# A minibinder against ribosomal protein S18-alanine N-acetyltransferase

The target was ribosomal protein S18-alanine N-acetyltransferase from Carnobacterium, or possibly one domain of it, and its partner was a 94-residue minibinder.

Target sequence: MSPCNSIKRKIEIAFPESATITSQELYDSAENSYPNGSPWTVESFQTDLETPLAGYALAMKEEEIIGFIGYRHFLGEAEITNFGVRKEYQQQGIATDLLFACLAYLKEQGMRQLFLEVRSSNQAARRLYQKIGLVEVDVRKNYYHNPVEDAIVMQYMEQVEE

Starting binder sequence: MSLPEKILEALENDPDVKSVSSPDENTFEFKLYDFTIAVELEGDKVYASASFTDAPEEEEEFVYNFIEVLEESKPKVVLELLPDLFKFLARRHQ

Predicted structure:
């Protein structure tokens, strides 16, 4: 009997309109999700929320953002720009649930392919993405900084049934 | 750095963007594959255009629609959108 079952049932995944999300909420969640804190400033999140191509999938518990995916989607092409789950909620399948829900939502919106970049050293994320159906398609040398590191480019392809 | 300077830097640093010029502080012209693209920031508005001689039909539609997105955006958002355009087109050429 696992407390994880109870926690999972209280978590809601939503795709709110950008106008209903504050940049501070995203920043606070990201600050607690990444080993070195948020990769973006509050201002950067604000600008992203104002970007027409951008959207967010939120994992919510009692009105708190405990994880999120930021994405861009344009004419069937999507990219994940941010993906984090608060440290207290990691290792509970929430990242998997978020990613599956995000892919399902984007497919409904006409997405045919999706890309993301991930640090080459981030084996956990790479395994998660591969399990979801993404494949590694390219390497971008020295793409990341602090520290300098290669990015692995991964792709999801929606199968066209027509 | 100012917004125009950041935009110019983004254009100059992308490996697929060629022939970057800035006729004045708020105007940028560049080539991206088969397209010549111009972007102008004026007050709170963005003006953008693309021209091409011969390009794949799917790319023409893609760029045309992206130009419309740029023109519906505020100047500060252009800096976020241009890398999206570069990435989306680059994937069709790789």
């Amino acid at each position: 009997m696992s407390p994880c079952n109870s926690i999972k049932r209280k978590i809601e995944i939503a795709f709110p309109e950008s106008a209903t999300i504050t940049s501070q909420e995203l920043y606070d969640s990201a600050e607690n999700s990444y080993p070195n804190g948020s990769p973006w400033t509050v201002e950067s999140f604000q600008t992203d929320l104002e970007t027409p191509l951008a959207g967010y999938a939120l994992a919510m518990k009692e009105e708190e953002i405990i994880g999120f995916i930021g994405y861009r989607h344009f004419l069937g092409e999507a990219e994940i720009t941010n993906f984090g789950v608060r440290k207290e909620y990691q290792q509970q399948g929430i990242a998997t649930d978020l990613l599956f829900a995000c892919l399902a939502y984007l497919k409904e919106q006409g997405m045919r392919q999706l890309f993301l970049e991930v640090r080459s050293s981030n084996q956990a994320a790479r395994r998660l993405y591969q399990k979801i159906g993404l494949v590694e398609v390219d390497v971008r040398k020295n793409y990341y900084h602090n520290p300098v590191e290669d990015a692995i480019v991964m792709q999801y392809m929606e199968q066209v049934e027509e | 750095m100012s917004l125009p300077e950041k935009i110019l830097e983004a254009l100059e640093n992308d490996p697929d963007v060629k022939s970057v010029s800035s006729p004045d502080e708020n105007t940028f012209e560049f080539k991206l594959y088969d397209f010549t693209i111009a972007v102008e920031l004026e007050g709170d508005k963005v003006y953008a255009s693309a021209s091409f001689t011969d390009a794949p039909e799917e790319e023409e539609e893609f760029v045309y629609n992206f130009i419309e997105v740029l023109e519906e955006s505020k100047p500060k958002v252009v800096l976020e959108l241009l890398p999206d355009l570069f990435k989306f087109l680059a994937r069709r050429h790789q």

The site on the target ran from a helix bearing T47 and E50, through a loop formed by T51, P52 and L53, to a hydrophobic patch at F74 and L75. Beside these, strands presented R72, the acidic cluster of E77, E79 and E117, and the ring of F115. The binder laid its second helix over the hydrophobic residues, while its third helix stretched from the target's helix to the acidic cluster.

All structures were computed, and every effect came from comparing predicted interfaces, with nothing measured. Each variant was judged against the parent sequence, the best design up to that point.

## The third helix and the binder's periphery

For binding to the target, Q94->R was predicted to be neutral. Residue 94 ended the binder's chain just beyond the third helix, and neither glutamine nor arginine held a lasting contact there. The parent sequence kept Q94.

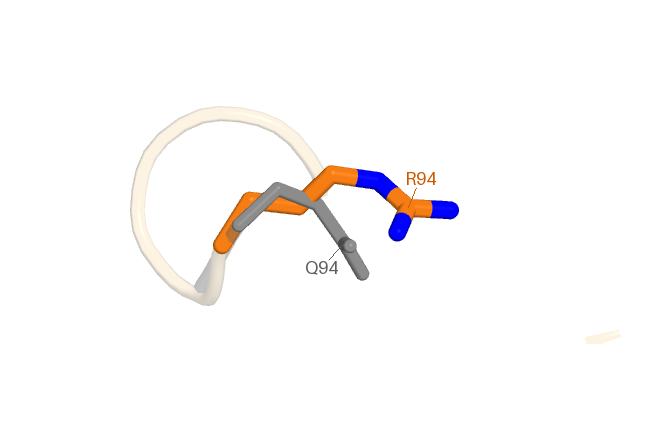
The binder's Q94->R, with the old side chain in gray and the new in orange; target residues, blue in the close-ups, were too distant to be drawn here. The close-ups each come from a single predicted structure, whose polar contacts are dashed; the discussion ignores those that don't recur across predictions.

F88->Y was neutral for modelled binding. On the third helix, phenylalanine had rested against the target's F74 and E77. Tyrosine kept only the E77 contact, and the binder's R91 lost its salt bridge to the target's E79. These losses carried no evident cost, but the added hydroxyl found no hydrogen-bond partner on the target, and F88 stayed.

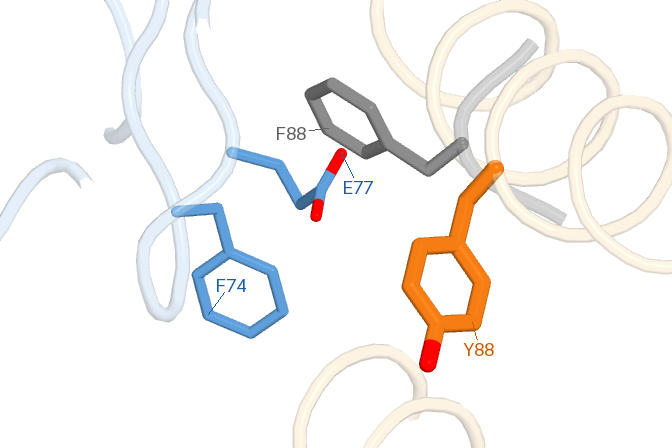
F88->Y on the binder, beside the target's F74 and E77.

E80->N: a better binder, by prediction. Earlier in the same helix, glutamate had touched the target's T47 and paired with its R72, whereas asparagine formed a hydrogen bond to its T51. Elsewhere, the binder's S73 met the target's P52, R91 gained a salt bridge to the target's E117, and R92 hydrogen-bonded to the backbone of the target's L75.

A shorter, uncharged side chain may have let the helix settle more favorably. The lost ion pair was perhaps dispensable because the binder's D84 already engaged the same arginine. N80 entered the parent sequence.

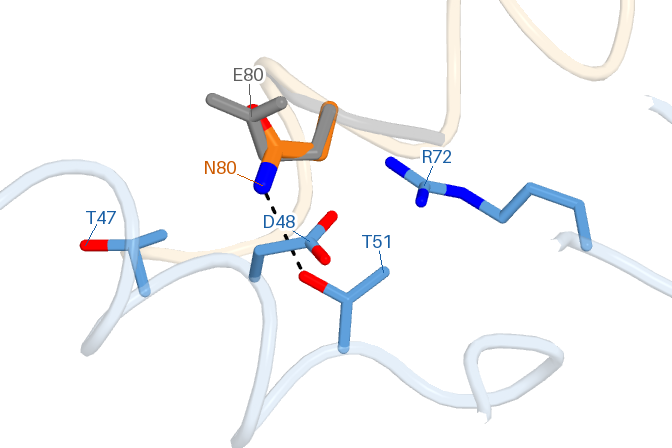
E80->N on the binder, with the target's T47, D48, T51 and R72.

K45->E appeared inconsequential for predicted binding. The mutation reversed a charge on the binder's third strand, where neither side chain engaged the target, and it was not kept.

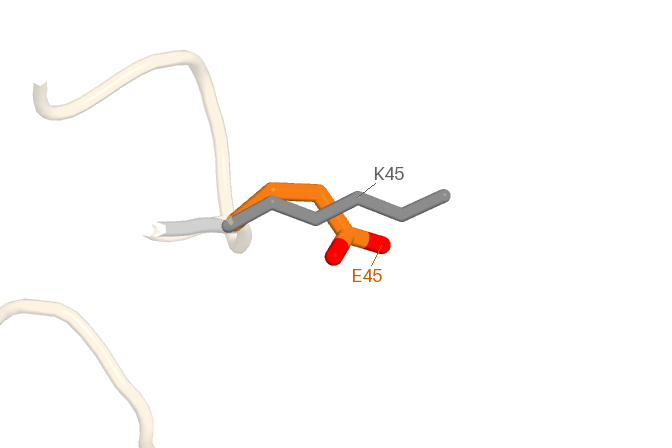
K45->E on the binder, with no target residue near enough to show.

In the calculations, E12->K + Q94->R appeared to be neutral. Position 12 in the binder's first helix and position 94 at its tip lacked stable target contacts both before and after. Extra positive charge without a partner seemed to offer little, despite the acidic residues of the site, and the parent sequence was unchanged.

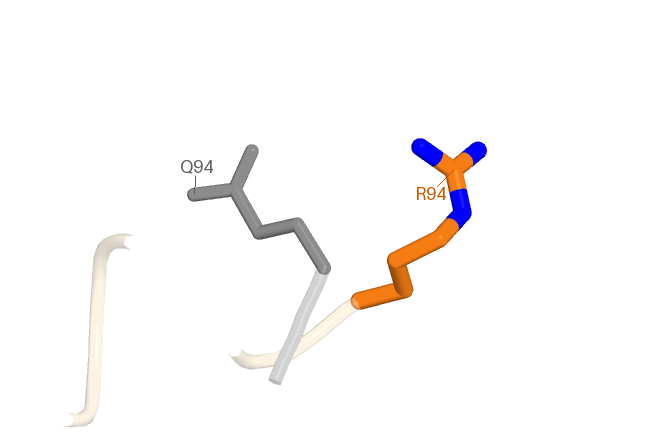
The Q94->R mutation of E12->K + Q94->R, with no target residue in drawing range.

## The acidic cluster and its neighbors

As a variant of the parent sequence, R91->Y was predicted to be an about equally effective binder. Arginine, late in the third helix, had formed salt bridges with the target's E77, E79 and E117 and leaned on its F115. Tyrosine kept the F115 contact and hydrogen-bonded to E117. The binder's F88 also reached the target's A78, while the contacts of S73 and R92 with the target's P52 and L75 backbone disappeared. A ring and a hydroxyl apparently made up for the ion pairs without surpassing them, so R91 remained.

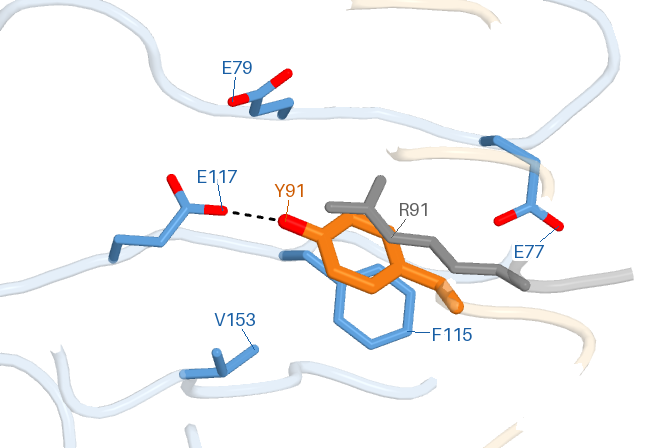
R91->Y on the binder, among the target's E77, E79, F115, E117 and V153.

For binding to the target, F88->I was computed to be neutral. Isoleucine still touched the target's F74 but no longer its E77. The binder's N80 gained a backbone hydrogen bond with the target's R72, while V69, S73 and R91 lost their respective contacts with the target's F74, P52 and E77. Together with the tyrosine result, this suggested that position 88 accepted sizeable, largely nonpolar side chains with or without a ring. The mutation was not adopted.

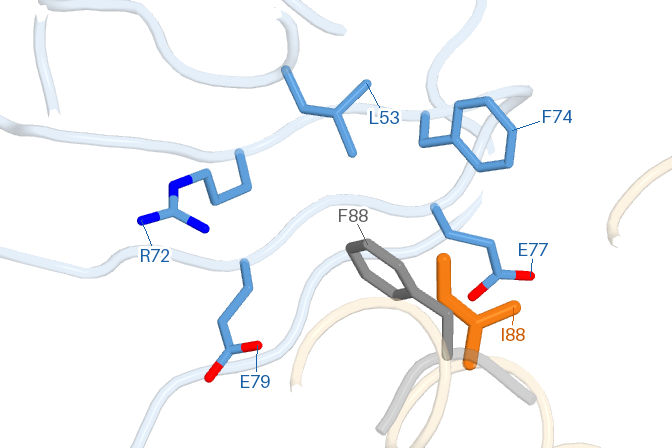
F88->I on the binder, with the target's L53, R72, F74, E77 and E79.

P83->I + Q94->R was favorable for predicted binding. The terminal arginine now hydrogen-bonded to the target's Q155, whereas position 83, within the third helix, made no persistent contact as either residue. The gain came although the binder's S73, R91 and R92 lost their respective contacts with the target's P52, E77 and L75 backbone.

Proline lacks the amide hydrogen needed for regular helical bonding, so replacing it may have adjusted the helix and brought the tip within reach of the target. That would fit the earlier neutral results for Q94->R, but P83->I was never tried alone, and the credit belonged to the pair. Both mutations were carried forward.

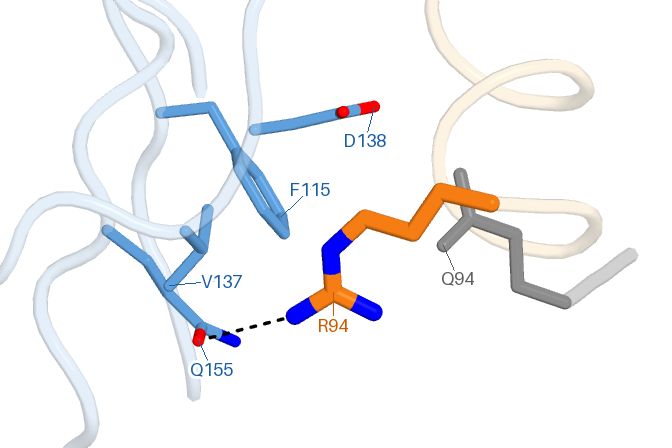
Q94->R near the target's F115, V137, D138 and Q155, with the old binder laid onto the new pose.

V77->E + R91->F: a far worse binder in the prediction. The variant could not be placed reliably on the target, so only the former contacts offered clues. The binder's V77 had nestled against the target's E50, T51 and P52, where a glutamate would risk partial burial beside a like charge. Phenylalanine at 91 could neither keep arginine's salt bridges to the target's E79 and E117 nor offer a hydroxyl as tyrosine had. Either mutation or both could have been responsible, and both were discarded.

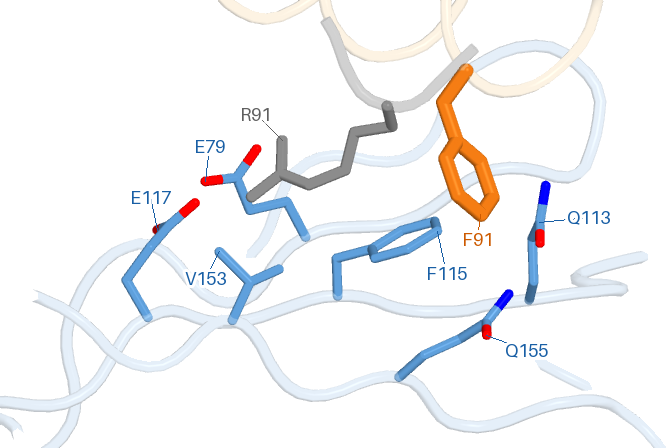
R91->F near the target's E79, F115, E117 and V153, with the variant superimposed on the earlier design's pose.

D84->E appeared detrimental to modelled binding. From the middle of the third helix, both acids lay against the target's R72 and formed a salt bridge with it, but glutamate also came close to the negative charge of the target's E79. The binder's F66 and F88 lost their respective packing on the target's L53 and F74, although R91 regained its salt bridge to the target's E77. The extra methylene probably added repulsion and disturbed the nearby hydrophobic fit. D84 was retained.

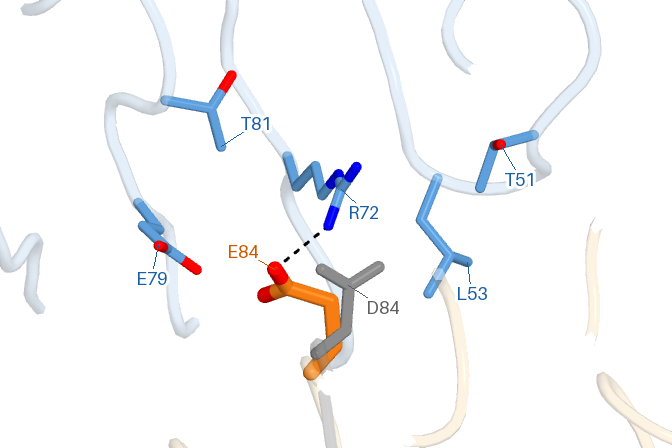
D84->E on the binder, with the target's T51, L53, R72, E79 and T81.

According to the predictions, N65->R + R91->Y appeared to boost binding. On the second helix, arginine rested on the target's L75 as asparagine had. At 91, tyrosine replaced the salt bridges to the target's E79 and E117 with hydrogen bonds, and it packed against both glutamates as well as F115 and V153. The binder's D84 drew near the like-charged E79 of the target, evidently at a tolerable cost.

Tyrosine seemed well matched to a surface that mixed carboxylates with nonpolar side chains. Alone on an earlier parent sequence, however, it had been neutral, so the gain could have depended on R65, on the intervening changes at 83 and 94, or on their combination. Both mutations joined the parent sequence.

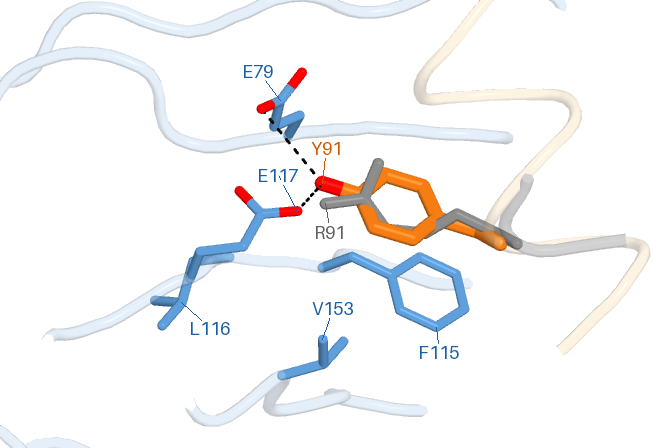
R91->Y on the binder, surrounded by the target's E79, F115, L116, E117 and V153.

## The hydrophobic patch and outlying binder positions

As a variant of the parent sequence, F62->Y + V69->K was expected to be a weaker binder. Both positions lay on the second helix. Tyrosine kept phenylalanine's contacts with the target's F74 and L75 but lost E77, while lysine kept valine's contacts with the target's P52 and L53 but lost F74. The binder's F88 also left the target's F74 and touched its E79. More polar side chains plausibly loosened the cover around that aromatic ring, though the share of each mutation was unresolved. Neither was kept.

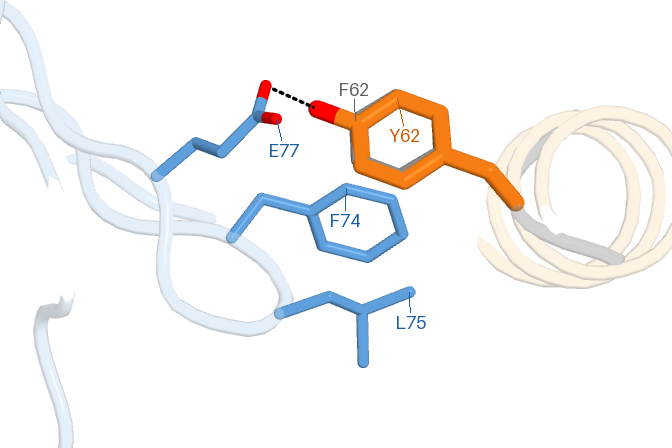
F62->Y on the binder, against the target's F74, L75 and E77.

For binding to the target, E42->D was neutral in the model. It shortened an acidic side chain on the binder's second strand that had no regular contact with the target at either length. The parent sequence kept E42.

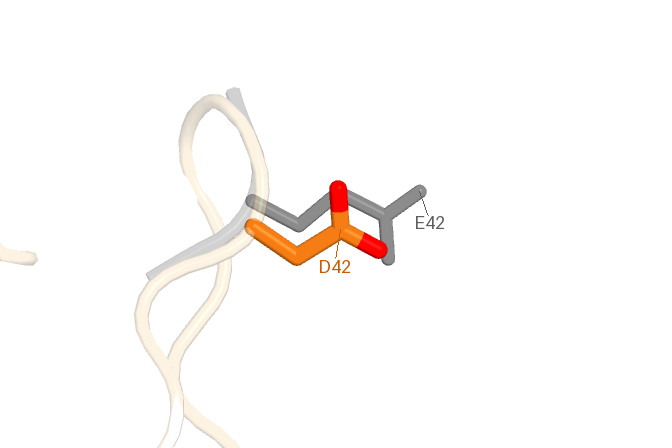
E42->D on the binder, with no target residue close enough to appear.

E59->D + Y64->K was neutral for computed binding. Both positions belonged to the binder's second helix, yet neither engaged the target before or after mutation. Even on an interface helix, then, exchanging a ring for a charge could pass with little effect outside the contact face. The pair was not carried forward.

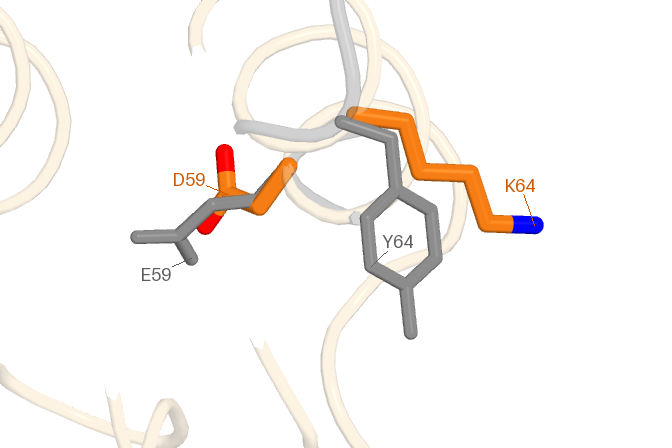
E59->D + Y64->K on the binder, with no target residue near enough to draw.

F66->L + V77->W: a much worse predicted binder. No dependable arrangement of the complex emerged. In the parent sequence, F66 on the second helix had spanned the target's L53 and F74, and V77 on the third had fitted against its E50, T51 and P52. Leucine may have left a gap, and tryptophan may have been too bulky. Both variants that replaced V77 fared very poorly, which cast suspicion on that position, but each carried a second mutation. The variant was rejected.

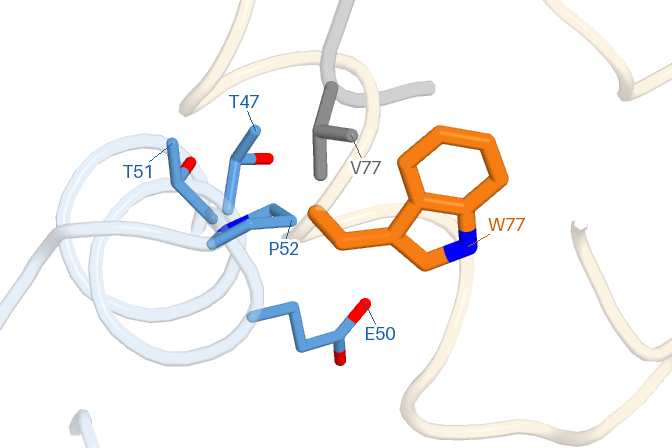
V77->W near the target's T47, E50, T51 and P52, with the variant laid onto the earlier design's pose.

A50->S appeared inconsequential for modelled binding. Neither alanine nor serine at this position on the binder's third strand made a sustained contact with the target, and the parent sequence stood.

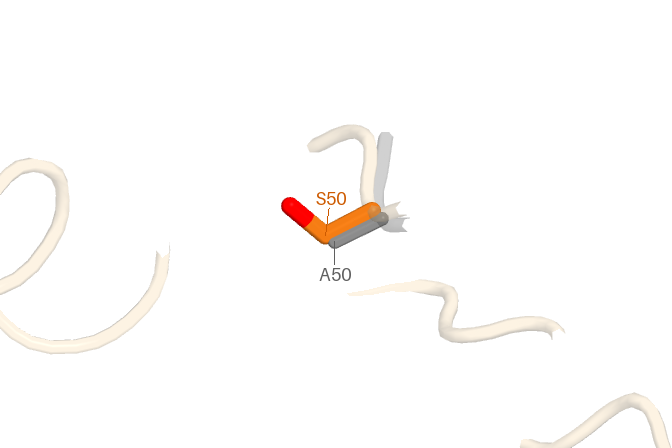
A50->S on the binder, with no target residue within drawing distance.

## The interface as a whole

The best design carried N65->R + E80->N + P83->I + R91->Y + Q94->R. It was predicted to bind far better than the starting design, and its interface was modelled with confidence.

Final binder sequence: MSLPEKILEALENDPDVKSVSSPDENTFEFKLYDFTIAVELEGDKVYASASFTDAPEEEEEFVYRFIEVLEESKPKVVLNLLIDLFKFLAYRHR

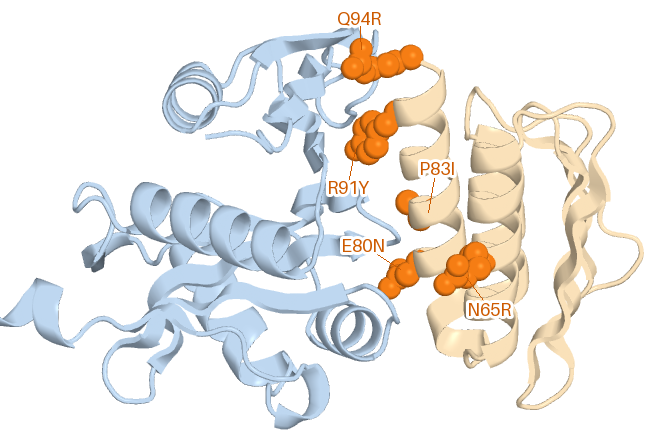
The whole final complex, with the target in pale blue, the binder in pale orange and the side chains that differ from the start as orange spheres.

The predictions favored a nonpolar center, in which the binder's F62, F66, V69, V77, L81 and F88 covered the target's T51, P52, L53, F74 and L75. Position 88 also tolerated tyrosine or isoleucine. Alongside this center, they favored short polar side chains: asparagine at 80 for the target's T51, and aspartate at 84 for its R72. The binder's K76, K87 and R92 supplied positive partners for the target's E50, E79 and E77, respectively, though these three positions were never varied.

Other preferences emerged only in pairs. Tyrosine at 91, with a hydroxyl for the target's E79 and E117 and a ring for its F115 and V153, was favored together with arginine at 65. Isoleucine in place of proline at 83 was favored together with arginine at 94, which in the final complex reached the target's F115, V137 and Q155.

The predictions argued against lengthening the acid at 84, making 62 and 69 more polar together, and pairing an acidic or bulky residue at 77 with phenylalanine at 91 or leucine at 66, respectively. Changes of charge away from the contact face offered no predicted advantage.